# Side-chain swaps in a minibinder against peptide deformylase

An aspartate lying between two arginines on a β-strand marks this site on peptide deformylase from Rhodobacterales, and a tryptophan sits in a loop nearby. The binder is a 64-residue minibinder that meets the site with two helices. All structures and changes in binding described here come from computation, not from measurement.

Target sequence: MAVRPLVLHPDPRLREVCAPVPRGADHAALIADLFETLYAAGGRGLAAPQIGVGVRVFVMDAWWKTGGAAPIAFVNPRIAGRAKAVQIGEEACLSIPGQARRVARPDWVELDWTDAQGATRHDRFAGIEAAIVCHEIDHLDGILILDHPDMPE

Starting binder: NRIEEIIKALRKIHIALRQRKDALERAIENGAEGREELERELAITDAVMETVYKIIMELEKMLQ

Backbone model:
């Protein structure tokens, strides 16, 4: 388990579409590194391409800074549904230091994924969690907050 | 403030409900006895989670 160097914009690795993780593949070390890097950098989510690994894995811990640690690892995530209504929030990216953007995201998303132990999961994420999930899935598709319209303040 | 304190309390409840949902999903996936009963408990847990989430979101709007 190690803190990994962040891949920084405009490194082209941030623009690659990540490959799915094969069924049964061991990703425990990657997930551990993602969490260690996330906490060291003070973030709430981190995708594998941000540490130079081009696979469809991200981690989230939305409230660890405010006293409610709830770490979740997402392997091969897929958005299964989304709200028509949107929320607008300020997003920053660990791979784009010093820049923030106001981004429109669905109020909620439904997500299918494989957990760190290989089991199938389905859940709904709303509010800030929806925004984080969409942000990290964008990374898996080579999409950055810079690609989204900067919504008015 | 009191609204923020309520939100924090509801988030703890939501986290616990998600953990329960995960456990129920795992039990069903692993073929635990009483699948029909587990699926009913999962549906109830999901509905309560959705309600708690909606309340949190409405309270967060009141802070804006």
């Amino acid at each position: 388990m190690a803190v990994r160097p962040l891949v920084l914009h405009p490194d082209p690795r941030l623009r690659e579409v990540c490959a799915p993780v094969p069924r049964g593949a061991d990703h425990a070390a990657l997930i551990a590194d993602l969490f260690e890097t996330l906490y060291a950098a003070g973030g709430r989510g981190l995708a594998a391409p941000q540490i130079g690994v081009g696979v469809r894995v991200f981690v989230m811990d939305a409230w660890w800074k405010t006293g409610g640690a709830a770490p979740i690892a997402f392997v091969n995530p897929r958005i299964a549904g989304r709200a028509k209504a949107v929320q607008i929030g300020e997003e920053a990216c660990l791979s784009i230091p010093g820049q923030a953007r106001r981004v429109a995201r669905p109020d909620w998303v439904e997500l299918d994924w494989t957990d760190a132990q290989g089991a199938t999961r389905h859940d709904r994420f709303a509010g800030i969690e929806a925004a984080i999930v969409c942000h990290e899935i964008d990374h898996l598709d080579g999409i950055l907050i810079l690609d989204h319209p900067d919504m008015p303040e | 403030n009191r609204i923020e304190e309520i939100i924090k309390a509801l988030r703890k409840i939501h986290i616990a409900l998600r953990q329960r949902k995960d456990a129920l999903e795992r039990a069903i996936e692993n073929g635990a006895e009483g699948r029909e009963e587990l699926e009913r408990e999962l549906a109830i847990t999901d509905a309560v989670m959705e309600t708690v989430y909606k309340i949190i979101m409405e309270l967060e709007k009141m802070l804006q």

Each mutant is made from, and compared with, the baseline, meaning the best design up to that point. Swaps are always in the binder.

## I15Y

Binder I15, on helix 1, rests against target loop residues W63 and A70. Tyrosine here gives a predicted gain and enters the baseline.

Y15 lies against target A70 and P71 and hydrogen-bonds to the P71 backbone. A ring that covers the loop while anchoring its hydroxyl probably outweighs the packing that binder R26 and E29 lose along target A119 to R121.

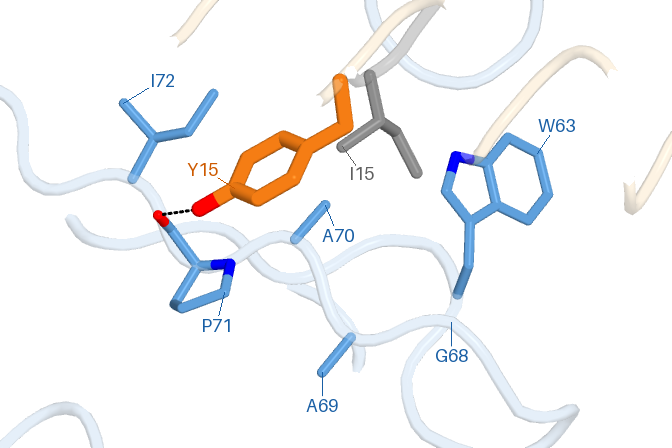
I15Y near target W63, A70 and P71, with the old side chain in gray, the new one in orange and target residues in blue. Here and below, any dashes link polar atoms that lie close in one sampled model; the text follows the consensus of the predictions, so the two can differ.

## R11H

One turn earlier on helix 1, R11 leans on target W63. With histidine, predicted binding is much weaker.

The mutant cannot be placed reliably on the target. Histidine may be too short to lie across the indole ring as arginine can.

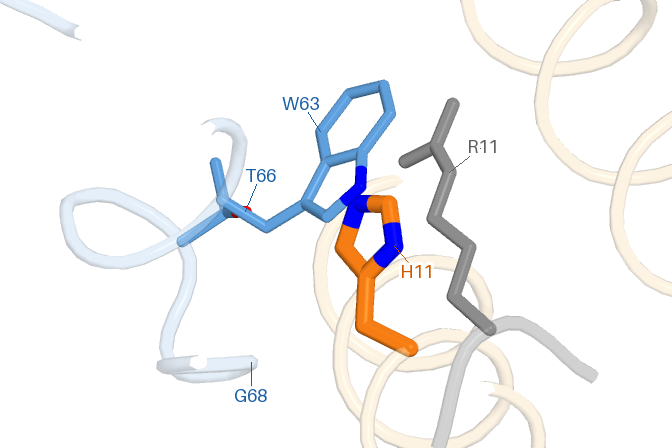
R11H beside target W63, T66 and G68.

## R11P

Proline replaces the same arginine, the partner of target W63. The swap is computed to be unfavorable, and R11 stays.

Again no dependable binding mode emerges. Proline also lacks arginine's reach and may distort the helix, though the contacts do not explain why it costs less than histidine.

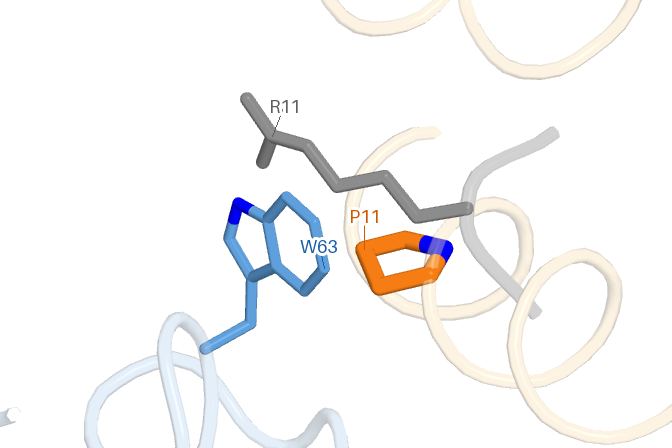
R11P next to target W63.

## R18Q+E29A

On helix 1, R18 forms salt bridges with target D123 and E129 and rests against F125, while binder E29 hydrogen-bonds to the backbone of target T120. The pair of swaps brings a large predicted loss.

The mutant's position on the target is uncertain. Neutral glutamine cannot form salt bridges, a plausible cause, but this mutant does not separate the two swaps.

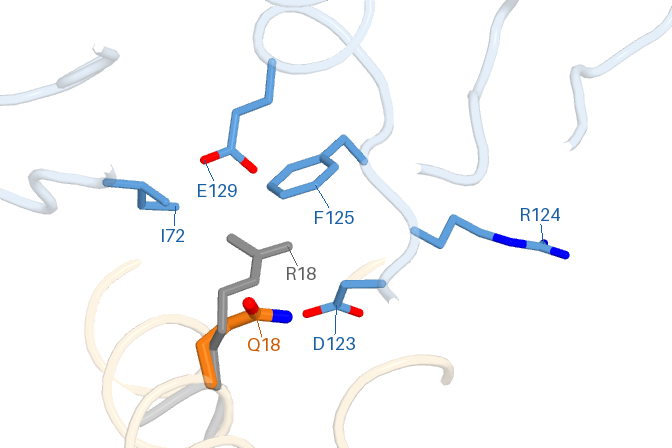
R18Q laid onto the baseline's pose, with target D123, F125 and E129.

## D22V+D46E

Binder D22, on helix 1, meets target R121 through a salt bridge, packing and a backbone hydrogen bond. D46, on helix 2, sits near the like charge of target D123. Together the swaps are predicted to boost binding, and both are carried forward.

V22 only grazes target R121, and E46 has no lasting contact. Less repulsion from D123 may help, as may replacing aspartates, which are poor helix formers. Neither swap can be credited alone.

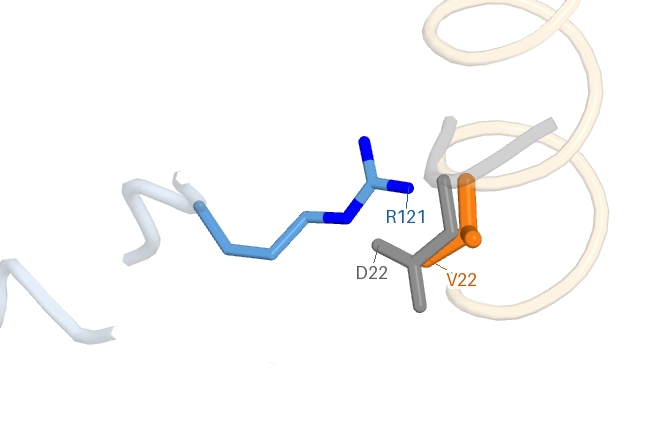
D22V beside target R121.

## E60F

Near the end of helix 2, E60 makes only glancing contact with target W63 and I128. The predicted effect of phenylalanine is strongly negative, so E60 remains.

No reliable complex is obtained, leaving the cause unclear. Nearby hydrophobic target residues evidently do not guarantee a place for an aromatic ring.

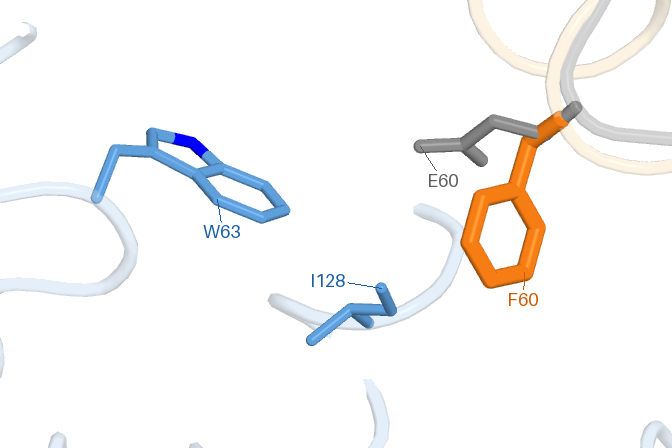
E60F laid onto the baseline's pose, with target W63 and I128.

## E25G

Binder E25, on helix 1, forms a salt bridge with target R121. Glycine is predicted to diminish binding and is not kept.

G25 makes no persistent contact. The missing charge pair is the likely cost, and glycine may also loosen the helix.

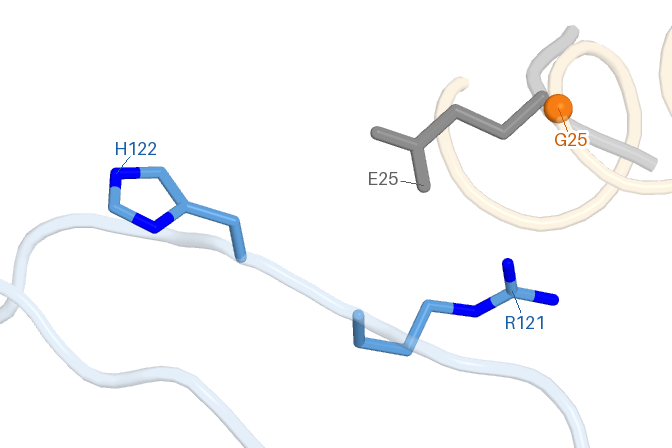
E25G near target R121 and H122.

## M49K

M49, on helix 2, just brushes target D123. Lysine produces a large predicted gain and joins the baseline.

K49 forms a salt bridge with D123. Binder E46 and E50 now also lie close to that aspartate, so the lysine may both grip the target and offset the repulsion among these acids. Methionine offers similar length but no charge.

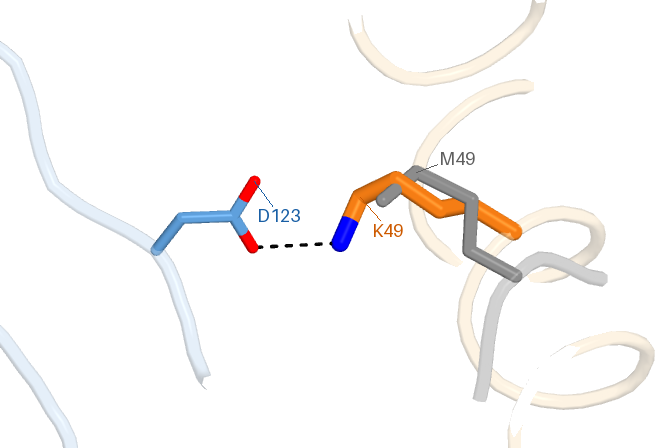
M49K beside target D123.

## K8L

Early in helix 1, K8 lightly touches target T66. Predicted binding is essentially unchanged with leucine, and the baseline keeps K8.

L8 skims target T66, G67 and G68. This glycine-rich stretch of loop probably offers too little surface to bury a leucine.

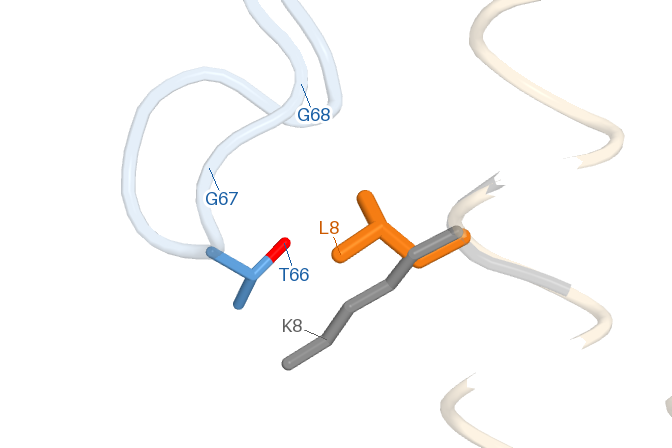
K8L alongside target T66, G67 and G68.

## R18N+E25D

In the current baseline, R18 pairs with target D123 and E129, lies against I72 and F125, and hydrogen-bonds to the R124 backbone. Binder E25 pairs with target R121. Shortening both side chains is computed to be highly unfavorable.

The mutant has no well-defined placement. Asparagine lacks arginine's charge and reach, and aspartate may fall short of R121, so either swap could contribute.

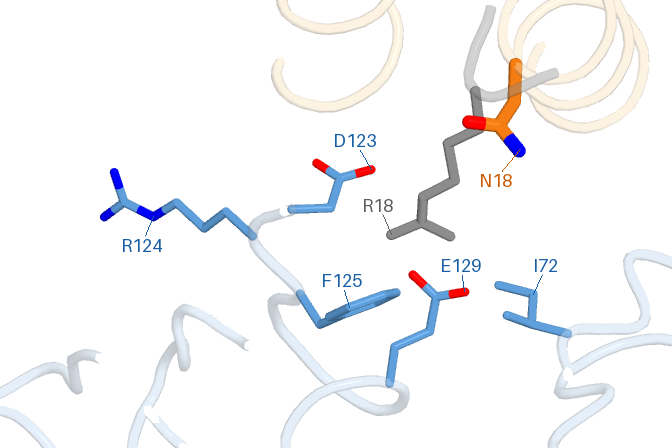
R18N among target I72, D123, R124, F125 and E129.

## E25L

Leucine takes the place of E25, the salt-bridge partner of target R121. The result is a large predicted loss.

L25 still lies against R121, but binder V22 no longer does. Taken with E25G, this suggests that the position needs its negative charge and that nonpolar contact is no substitute. The disturbance at V22 may be why leucine fares worse than glycine.

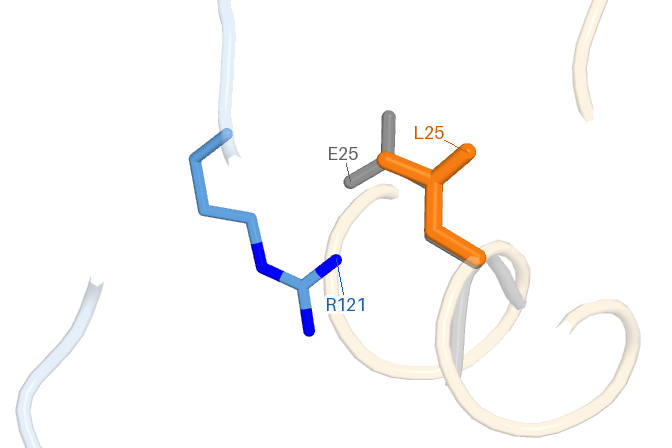
E25L next to target R121.

## E29V

One turn further along, E29 also forms a salt bridge with target R121 in this baseline. The predicted effect of valine is about neutral, and the swap is not adopted.

V29 has no regular partner on the target. The bridge from position 29 appears dispensable, perhaps because binder E25 already pairs with R121.

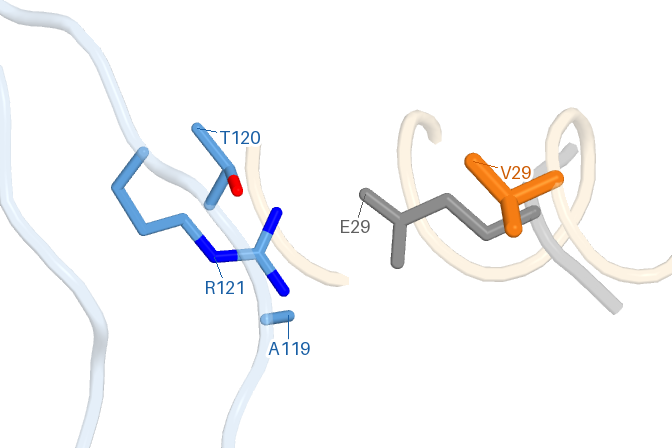
E29V near target A119, T120 and R121.

## R18H

This swap changes only R18, which spans target D123 and E129 while contacting I72, F125 and the R124 backbone. Histidine is predicted to diminish binding sharply.

H18 makes only faint contact with target I72 and D123, and binder E46 and E50 no longer sit near D123. Short and mostly uncharged, histidine probably cannot replace either the salt bridges or the packing.

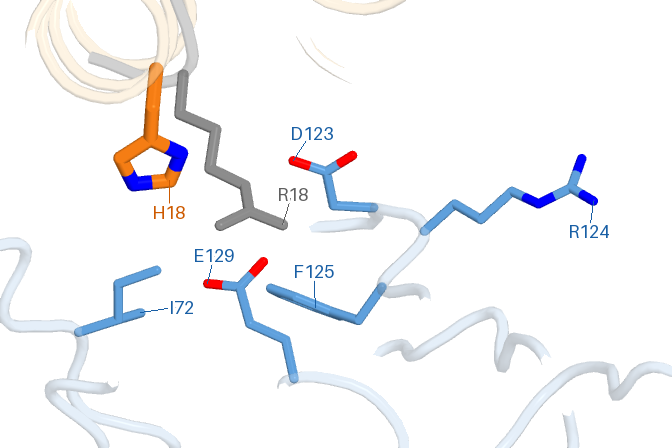
R18H with target I72, D123, R124, F125 and E129.

## R18M+E29N

Here methionine replaces R18, the partner of target D123 and E129, and asparagine replaces E29, a partner of target R121. Predicted binding is weaker.

M18 retains only the packing against target I72, N29 makes no sustained contact, and binder E50 loses its salt bridge to target R124. Since E29V is about neutral, position 18 is the likelier source of the loss. Methionine's long nonpolar chain may soften it.

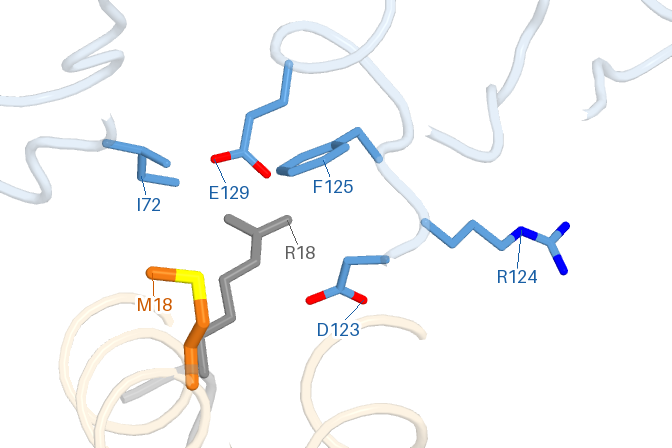
R18M amid target I72, D123, F125 and E129.

## R18N

Asparagine now replaces R18 alone, at its place among target I72, D123, R124, F125 and E129. The predicted effect is strongly negative.

N18 scarcely reaches D123. Binder Y15 also loses its hydrogen bond to target P71, and binder K21 its salt bridge to D123, suggesting that R18 holds its neighbors in position. This swap alone could account for the outcome of R18N+E25D.

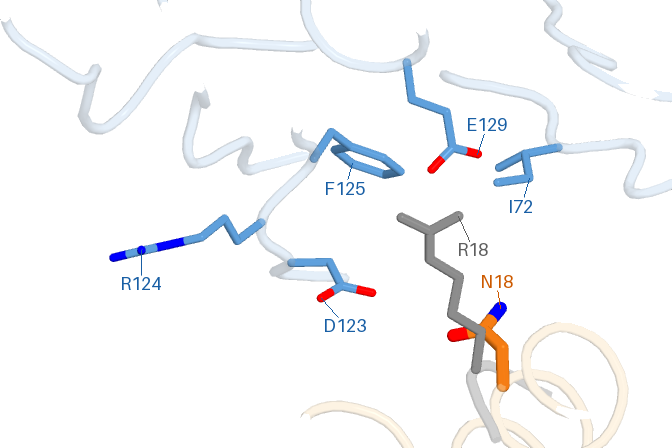
R18N shown with target I72, D123, R124, F125 and E129.

## K49R

Binder K49 forms a salt bridge with target D123, and arginine carries the same charge. The swap is computed to be unfavorable.

R49 still pairs with D123, but binder K21 drops from a salt bridge to simple contact with it. Binder R18 loses its hydrogen bond to the target R124 backbone, and Y15 its packing against target P71. The bulkier guanidinium group may crowd the other side chains around the aspartate.

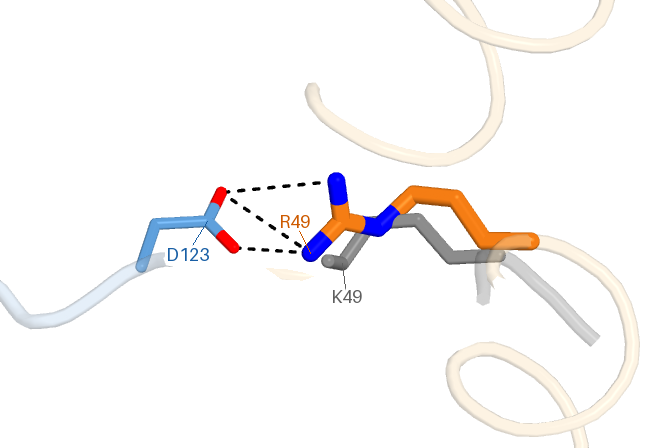
K49R beside target D123.

## R18Y+E50G

Tyrosine replaces R18, which bridges target D123 and E129. Glycine replaces E50 on helix 2, which pairs with target R124 and lies near D123. The combination gives a predicted loss.

Y18 settles against target I72 and W113, while G50 has no stable contact. Both positions give up salt bridges, so the cost cannot be assigned to one. As with methionine, hydrophobic packing at position 18 may recover part of it.

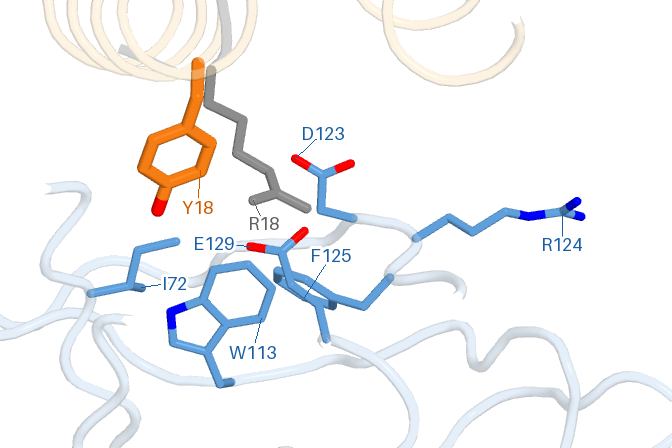
R18Y near target I72, W113, D123 and E129.

## K49N

Asparagine replaces K49, the helix 2 partner of target D123. Predicted binding is weaker, and the baseline keeps lysine.

N49 makes no consistent contact, binder R18 loses its packing against target I72, and binder E46 and E50 are no longer close to D123. A short, neutral side chain probably cannot tether helix 2 to the aspartate.

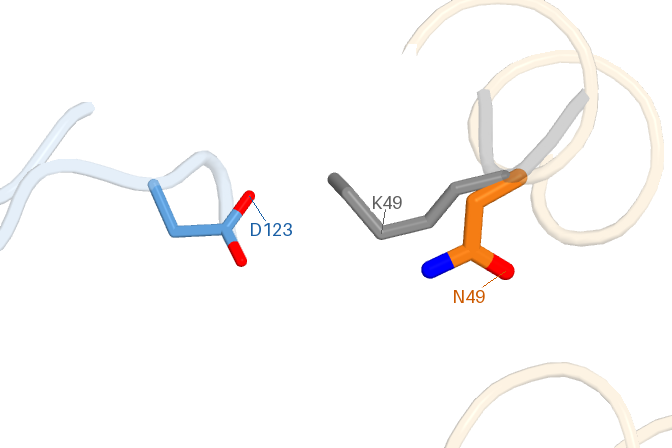
K49N next to target D123.

## I15Y+D22V+D46E+M49K

The best design overall carries these four swaps. Its predicted binding is much stronger than that of the starting binder, and its interface is modelled with confidence.

Final binder: NRIEEIIKALRKIHYALRQRKVALERAIENGAEGREELERELAITEAVKETVYKIIMELEKMLQ

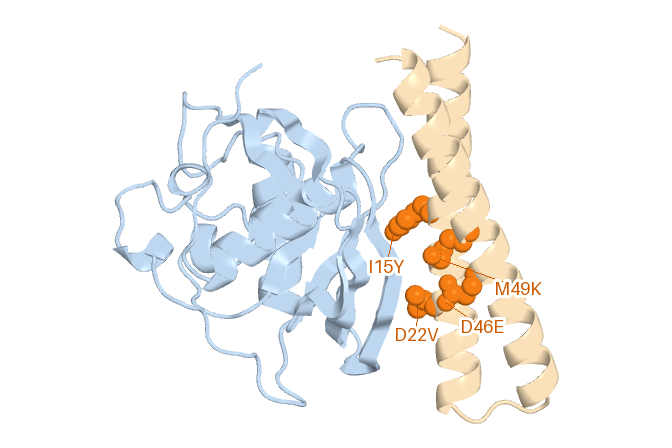
The whole final complex, with the target in pale blue, the binder in pale orange and side chains that differ from the start as orange spheres.

## What this target wants from a binder

The predictions favor positive charge of the right shape around target D123. Binder position 18 needs arginine, which reaches both D123 and E129 while lying against I72 and F125. Position 49 does best with lysine, ahead of methionine, asparagine and even arginine. Binder K21 also pairs with D123, though it is never varied.

The target's flanking arginines are met by acids. Glutamate at binder position 25 is favored opposite R121, whereas position 29 tolerates valine. Binder E50 pairs with target R124, but its contribution is not isolated, and V22 and E46 are supported only as a pair.

Along the target's loops, the predictions favor arginine at binder position 11 against W63 and tyrosine at 15 against A70 and P71. Binder Y53 and M57, also unvaried, cover the area around target A126. The changes to avoid are short or neutral side chains at 18 and 49, loss of the acid at 25, histidine or proline at 11, and phenylalanine at 60.